Target, a 3-keto-disaccharide hydrolase domain-containing protein from Bacteroidota: MKKSILSLSVLGLLASACGSAEKGDTEKESVQEEVAVKTETASQEEWTPLFNGQNLDGWTSYNKETVGPAWKVEDGVLYLDASNKENWQVNGGGDIVTDKVYGNFHLKLDWKISENGNSGIIFLVQELDKYKHSWNTGPEYQLLDNDGHPDGKIEKHRTGDLYDLIKATEEAENPVGEWNTSEIIVNQGKLTFKLNGVTTVETTLWNDSWNELIANSKFKNTEGFGQYQEGKIALQDHGNNVWFKNIMIKEL

Starting nanobody, numbered sequentially rather than by an antibody scheme: QVQLQESGGGLVQAGGSLRLSCAASGSTFVVGNMGWYRQAPGKEREFVATILRDGSTIYADSVKGRFTISRDNAKNTVYLQMNSLKPEDTAVYYCAVELLEDELSVRGNYYWGQGTQVTVSS

Structure prediction before any mutation:
Amino acid sequence: MKKSILSLSVLGLLASACGSAEKGDTEKESVQEEVAVKTETASQEEWTPLFNGQNLDGWTSYNKETVGPAWKVEDGVLYLDASNKENWQVNGGGDIVTDKVYGNFHLKLDWKISENGNSGIIFLVQELDKYKHSWNTGPEYQLLDNDGHPDGKIEKHRTGDLYDLIKATEEAENPVGEWNTSEIIVNQGKLTFKLNGVTTVETTLWNDSWNELIANSKFKNTEGFGQYQEGKIALQDHGNNVWFKNIMIKEL
Amino acid sequence: QVQLQESGGGLVQAGGSLRLSCAASGSTFVVGNMGWYRQAPGKEREFVATILRDGSTIYADSVKGRFTISRDNAKNTVYLQMNSLKPEDTAVYYCAVELLEDELSVRGNYYWGQGTQVTVSS
């Protein structure tokens, strides 16, 4: 517990390099930006929070400049309040995405979901005008009440699945309403999902086999799906209450 | 905006049949997957049957061979034909309908009906 605070002190030291206001010379800024990307990747071998526990700094609604008001923070928990719907959609909802882009990463978070709930963690997401939804480009770690939600009866749509592509090898979810820990690891084209410490998916991205998975899925005609080697992380609004905490990332 | 109208419930003798309907009405949506769930007093809601957008079907083991799910896409309606009813089938039956933004959408939110009572007397 206290060691993560020590790691935050190291991050604070990196933040004191706010000498970014040092009016970086053009060549040094170019080198600093390339080095900062490499340094951030190397120096981010420690866990850093994507969610600060207090507010939604670092997040926006997909293709928006603000976060929809249905996403709320209480007692260190980020949640979607899906109680107010208009036109079958959560009023003030929508998926939320990180400000930062990640290539190789290890994401870890805790989540819980309402009875009959559906949500997801979507990664490698592109925010471009031609992509109306985060799922146009980003593959998804499925979060679901497997017994209560209709998708729970559809192969490859259950908790811990790589949505519509790969069925989890084991079902390791805790009962609905209880917290789960999920992990997504992308490293040099290798994708790993974990649920409560159990590996549920392992696959290789961006090869012929990957493209065959897409071609045999609901995404076969979805331009750009699963084709980007870096992107943002999104938390899905699928119309149900969902809670997240301890959202941590390590760049690899 | 979107309304789900369930009908066809009621009281029936064991061995009898009922046909449930659930029609989705409103504008500006495409209907995806559709299904039926049920909840007996004091019990958790349980899956009964689903019919996917492509017409394929999935049934709970407890109803296989007795219940048939079907859909009429022109009417945005899902049906549940329930034959050889048993007292254990007594429950409130709920439809669940996935609503999509357009024909190209691969996912949508689910809406639930208000439920229709089915009572099977012995």
């Amino acid at each position: 517990m206290k060691k993560s605070i020590l790691s935050l002190s190291v991050l604070g030291l990196l933040a004191s390099a706010c000498g970014s206001a040092e009016k970086g010379d053009t060549e040094k800024e170019s080198v600093q930006e390339e080095v900062a990307v490499k340094t951030e990747t190397a120096s981010q071998e420690e866990w850093t929070p994507l969610f600060n526990g207090q507010n939604l700094d670092g997040w926006t609604s997909y293709n928006k400049e603000t976060v929809g008001p249905a996403w709320k923070v209480e007692d260190g928990v980020l949640y979607l309040d899906a109680s107010n719907k208009e036109n079958w959609q959560v009023n003030g909802g929508g998926d939320i995405v990180t400000d930062k882009v990640y290539g190789n990463f290890h994401l870890k978070l805790d989540w819980k979901i309402s009875e009959n709930g559906n949500s997801g963690i979507i990664f490698l997401v592109q925010e471009l005008d031609k992509y109306k939804h985060s799922w146009n480009t980003g593959p998804e770690y499925q979060l679901l009440d497997n017994d209560g939600h209709p998708d729970g009866k559809i192969e490859k749509h259950r908790t811990g699945d790589l949505y519509d592509l790969i069925k989890a090898t084991e079902e390791a979810e805790n009962p609905v309403g209880e917290w789960n820990t999920s992990e997504i690891i992308v490293n040099q084209g290798k994708l790993t999902f974990k649920l409560n410490g159990v590996t549920t998916v392992e696959t290789t991205l961006w090869n012929d086999s990957w493209n065959e998975l897409i071609a045999n899925s609901k995404f076969k005609n979805t331009e750009g799906f699963g084709q980007y080697q870096e992107g943002k992380i999104a938390l899905q609004d699928h119309g149900n209450n969902v809670w997240f905490k301890n959202i941590m990332i390590k760049e690899l | 905006q979107v309304q789900l109208q369930e009908s066809g419930g009621g009281l029936v003798q064991a061995g009898g049949s009922l046909r449930l309907s659930c029609a989705a009405s409103g504008s500006t949506f495409v209907v995806g997957n559709m299904g039926w769930y049920r909840q007996a007093p004091g019990k958790e809601r349980e899956f009964v049957a689903t019919i996917l957008r492509d017409g394929s079907t999935i049934y709970a083991d407890s109803v296989k061979g007795r219940f048939t799910i079907s859909r009429d896409n022109a009417k945005n309606t899902v049906y549940l034909q329930m034959n050889s009813l048993k007292p254990e089938d007594t429950a409130v039956y709920y439809c669940a309908v996935e609503l999509l933004e357009d024909e190209l959408s691969v996912r949508g939110n689910y809406y639930w009906g208000q439920g229709t009572q089915v009572t099977v007397s012995s």

The site was built mostly from target loops, with the aromatic side chains of Trp88, Trp135, Tyr163 and His238 around a polar cluster of Asn118, Glu140 and Gln142. The nanobody reached this cluster through Arg107 in CDR3, while its framework and CDR2 rested against the target's Pro150, Lys153 and Ile154. All structures were computed, and the binding outcomes were judged from those models rather than measured.

## Design 1

Introducing F29W+L99A+S105Y left predicted binding about steady. The binder's Trp29 settled against the target's Trp88 as Ala99 drew back, and its Tyr105 engaged the target's His133 and Trp135. Polar contacts lost elsewhere, including a salt bridge to the target's Lys132, may have offset these gains. The parent sequence was kept.

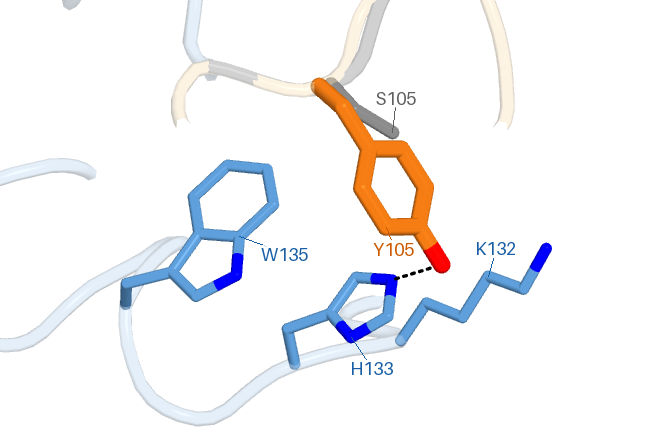
S105Y beside Lys132, His133 and Trp135, with the old side chain gray, the new one orange and target residues blue. In every panel, a dashed line is a polar contact in that particular model; a bond that most other predictions lack is treated as absent in the text.

## Design 2

V106A+G108R+Y110A severely compromised predicted affinity and was discarded. In the parent, Val106 had packed against the target's Trp135, Lys218 and Phe219, Gly108 had made a backbone hydrogen bond to its His238, and Tyr110 had covered its His149 and Pro150. The mutant could not be placed reliably, so the individual effects were unclear.

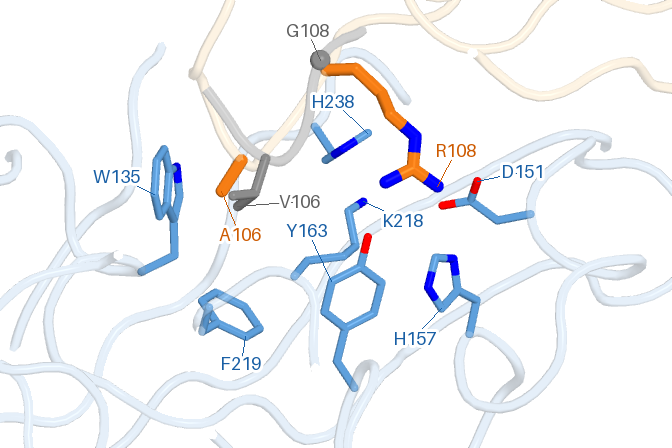
V106A+G108R laid onto the parent's pose, near the target's Trp135, Tyr163, Lys218, Phe219 and His238.

## Design 3

Against the parent sequence, V106W was predicted to be weaker. Tryptophan still lay on the target's Trp135 and Lys218, but lost valine's contact with Phe219 and its backbone bond to Lys218. The binder's Arg107 also let go of the target's Asn118, Gln142 and Asp151, suggesting that the bulky ring displaced the loop. Valine stayed.

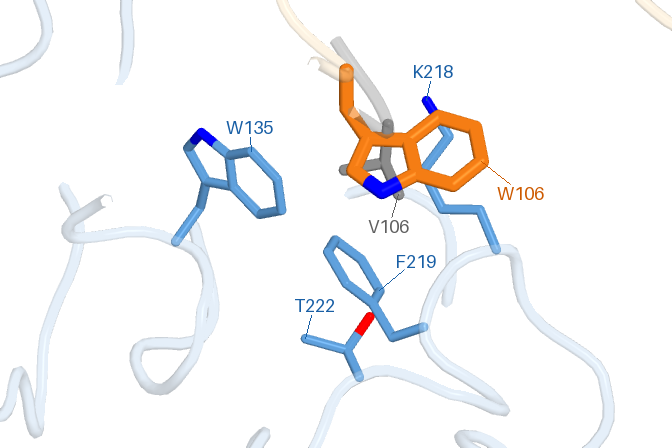
V106W with the target's Trp135, Lys218, Phe219 and Thr222.

## Design 4

With S105V, the binder was expected to bind about as strongly as before. Valine packed on the target's Trp135, which serine had only grazed, while the binder's Arg107 lost its salt bridge to the target's Asp151. The extra packing brought no net benefit, and serine was retained.

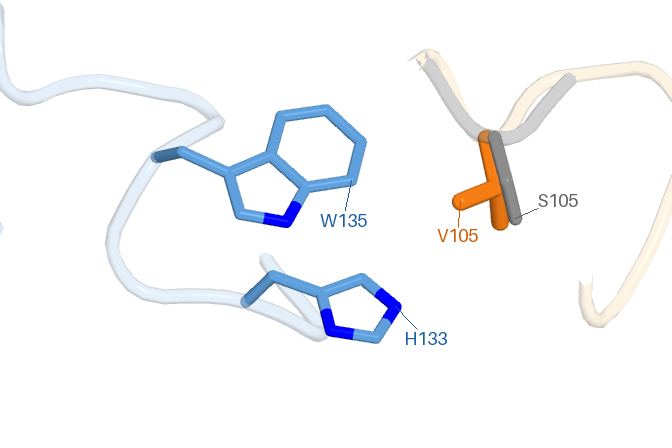
S105V beside the target's His133 and Trp135.

## Design 5

Introducing L99F+Y110R loosened predicted binding, and neither mutation was kept. Phe99 lay against the target's Trp88 as leucine had. Arg110 still covered the target's His149 and Pro150 but lacked tyrosine's hydrogen bond to its Asp151. That loss was a plausible cause, though the mutations were not tested separately.

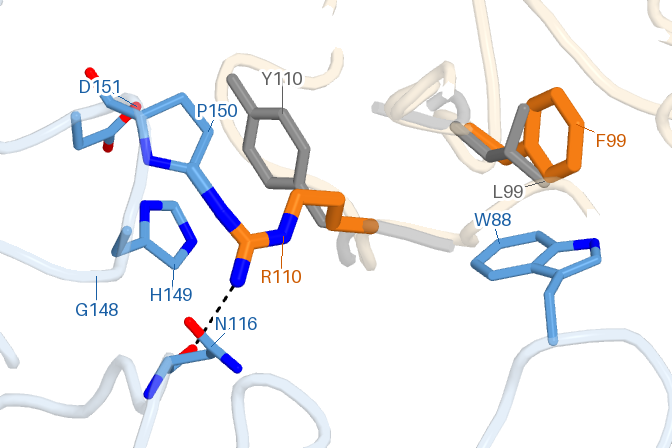
L99F+Y110R with the target's Trp88, His149, Pro150 and Asp151.

## Design 6

L52G+G108S sharply reduced predicted affinity and was dropped. Glycine removed the CDR2 side chain that had rested on the target's Ile154, whereas Ser108 preserved the backbone bond to its His238. The binder's Val106 also lost its backbone bond to the target's Lys218. Either missing hydrophobic support or crowding within CDR3 could have been responsible.

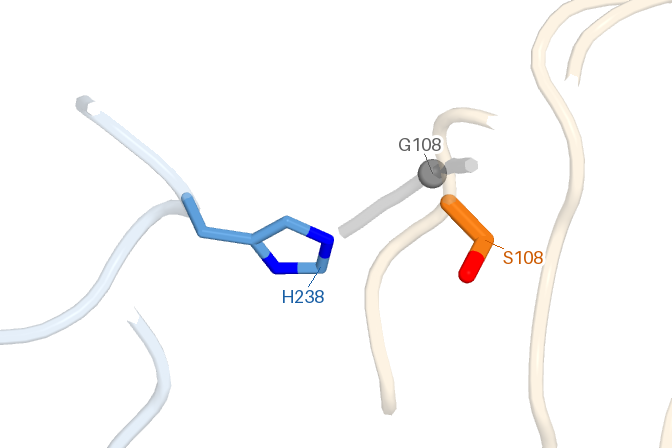
G108S beside the target's His238.

## Design 7

Compared with the parent, R107K+Y111F was predicted to be stronger and became the new parent sequence. Lys107 kept arginine's salt bridge to the target's Glu140 and hydrogen bond to Gln142, gave up Asn118 and Asp151, and gained Gln236. Its compact amino group may have suited this polar cluster better than a broad guanidinium. Phe111 still packed on the target's Trp88, without tyrosine's hydrogen bonds to the target backbone.

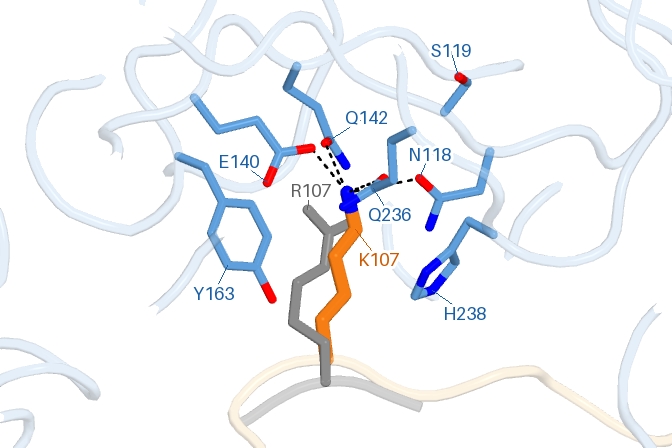
R107K among the target's Asn118, Glu140, Gln142, Tyr163, Gln236 and His238.

## Design 8

Carrying A96F+L100V+G108N, the binder was expected to bind about as well as its parent, which was retained. Phe96 added packing on the target's Pro150, Val100 lost a marginal contact with its Trp88, and Asn108 kept the backbone bond to its His238. Glycine therefore seemed not to be essential at 108.

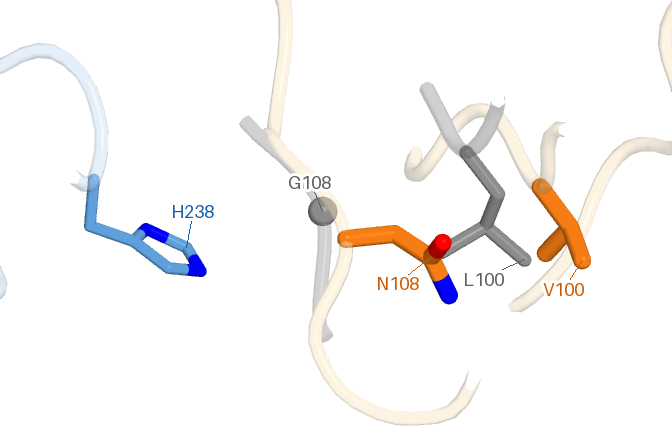
L100V+G108N, with the target's His238.

## Design 9

Introducing I58D gave looser predicted binding and was not pursued. Isoleucine had only brushed the target's Lys153, and aspartate formed no lasting contact, despite its complementary charge. So small a change in contacts did not explain the decline.

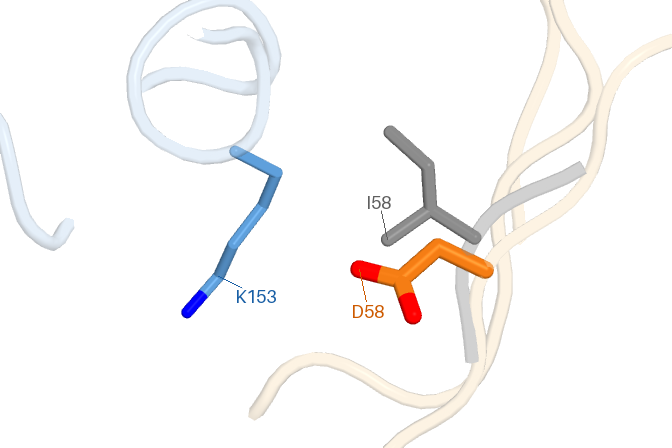
I58D near the target's Lys153.

## Design 10

The N109Y mutation boosted predicted affinity and was carried forward. Asparagine had hydrogen-bonded to the backbone of the target's Trp88; tyrosine packed against both Trp88 and His238 and bonded to Gln89. The binder's Lys107 also gained a backbone partner in the target's Ser119. An aromatic ring probably suited these neighboring rings better than a small amide did.

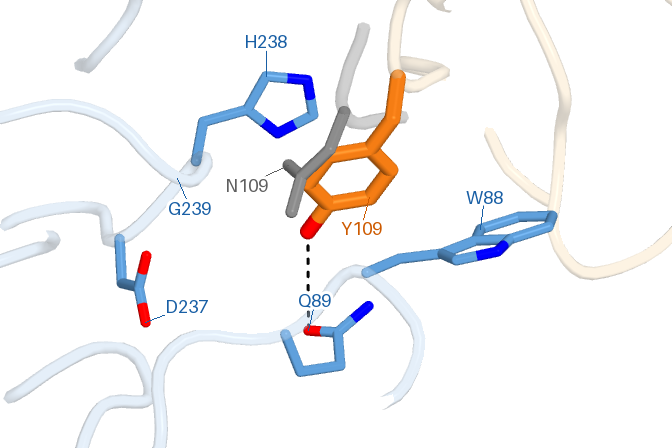
N109Y with the target's Trp88, Gln89 and His238.

## Design 11

Relative to the updated parent, I58T+K107V+Y109S was predicted to be far weaker and was set aside. Val107 touched the target's Trp135 but could not replace lysine's salt bridge and hydrogen bonds. Ser109 only skimmed the target's Trp88 and His238, and Thr58 made no stable contact. The damage probably came from stripping both charge and aromatic packing from CDR3.

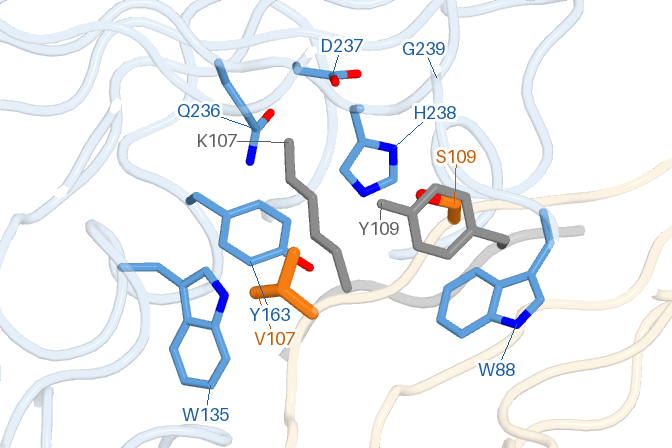
K107V+Y109S with the target's Trp88, Trp135, Tyr163, Gln236 and His238.

## Design 12

With G32D+L99A+F111Y, the binder was expected to bind more strongly, and this became the parent sequence. Where glycine had made no contact, Asp32 formed a salt bridge with the target's Lys218, and the binder's Asn33 came to rest on the target's Ile154. Ala99 withdrew from the target's Trp88, while the restored Tyr111 stayed against it. The new charge pair was an attractive explanation, but was never isolated.

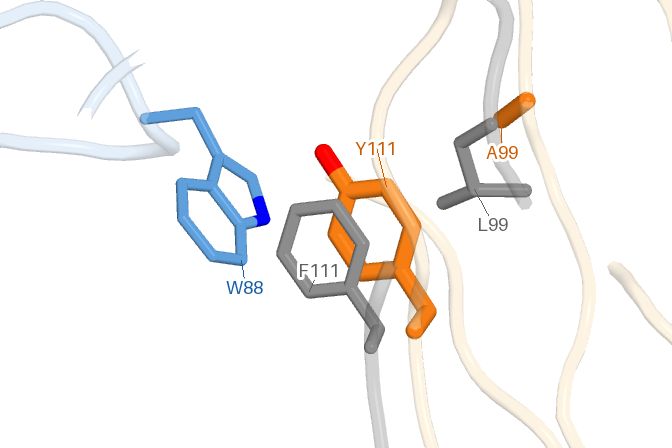
L99A+F111Y near the target's Trp88.

## Design 13

Introducing K107R loosened predicted binding, so lysine stayed. Arginine kept the salt bridge to the target's Glu140 and the hydrogen bond to Asn118, but lost Gln142, Gln236 and the Ser119 backbone, leaning instead toward Trp135. Since the charge was unchanged, this single reversion suggested that side-chain shape mattered here.

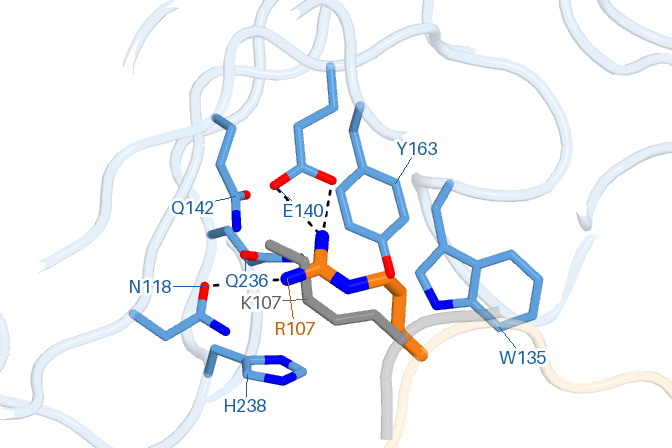
K107R among the target's Asn118, Trp135, Glu140, Gln142, Tyr163 and Gln236.

## Design 14

Y109S+Y110N greatly compromised predicted affinity and was rejected. Ser109 no longer packed on the target's Trp88 and His238. Asn110 hydrogen-bonded to the target's His149 but gave up tyrosine's packing along His149, Pro150 and Asp151. Small polar groups apparently could not replace the surface these rings had buried.

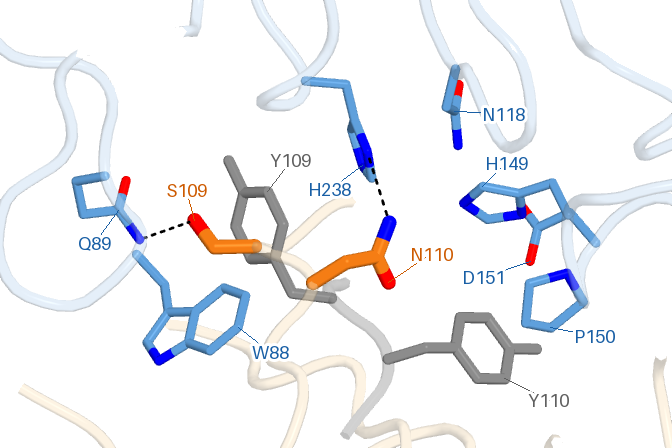
Y109S+Y110N with the target's Trp88, His149, Pro150, Asp151 and His238.

## Design 15

Against the parent, D32G+K107R+Y109T was predicted to be far weaker and was not kept. Gly32 lost the salt bridge to the target's Lys218, and Thr109 scarcely reached its Trp88. Arg107 retained much of lysine's polar network but packed less extensively. The drop exceeded that for K107R alone, implicating one or both of the other mutations.

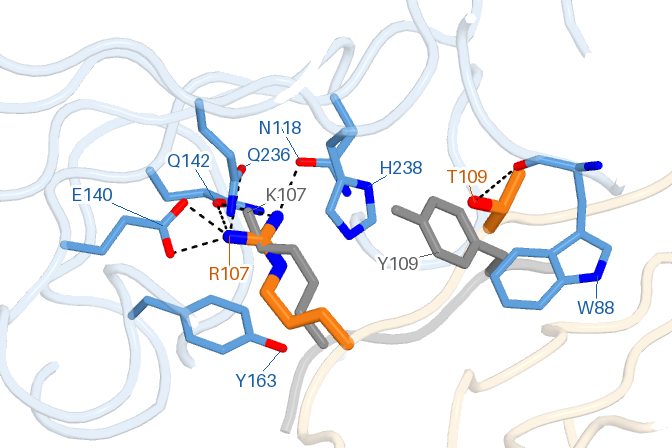
K107R+Y109T with the target's Trp88, Asn118, Glu140, Gln142, Gln236 and His238.

## Design 16

With N33L, the binder was expected to bind much less strongly, so asparagine was retained. Leucine packed on the target's Ile154 just as asparagine had, but the binder's Lys107 lost its packing on the target's Asn118 and its bond to the Ser119 backbone. This hinted at an indirect effect on CDR3, though the contacts hardly explained so large a drop.

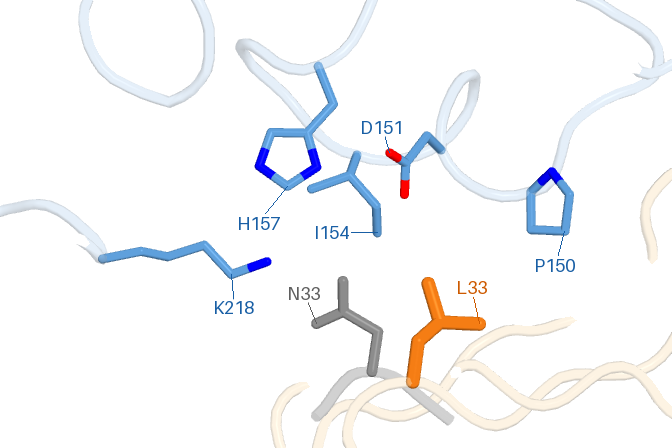
N33L near the target's Pro150, Asp151, Ile154, His157 and Lys218.

## What the target wants

The best design overall was design 12, which differed from the start by G32D+L99A+R107K+N109Y. It had a confidently modelled interface and far stronger predicted binding.

Its sequence: QVQLQESGGGLVQAGGSLRLSCAASGSTFVVDNMGWYRQAPGKEREFVATILRDGSTIYADSVKGRFTISRDNAKNTVYLQMNSLKPEDTAVYYCAVEALEDELSVKGYYYWGQGTQVTVSS

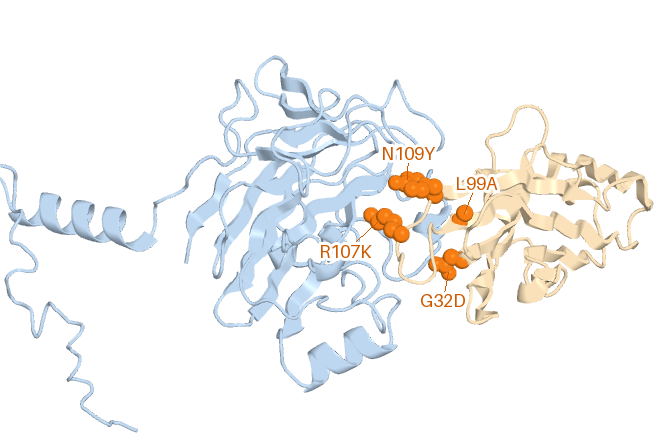
The whole final complex, with the target pale blue, the binder pale orange and side chains that differ from the start as orange spheres.

The predictions favored an interface carried by binder positions 106 to 110. They preferred a compact hydrophobe at 106 against the target's Trp135 and Phe219, and lysine at 107 to pair with its Glu140 and bond to the surrounding amides. Position 108 contributed through its backbone. Tyrosine suited 109, against the target's Trp88 and His238, and 110, along its His149 to Asp151.

Around this core, the best model had the binder's Asp32 facing the target's Lys218, Asn33 and Leu52 on its Ile154, and Tyr111 on its Trp88, while extra bulk at 105 offered no evident gain. The predictions argued against tryptophan at 106, arginine in place of Lys107, leucine at 33 and aspartate at 58, and against combinations that replaced either central tyrosine with a small residue.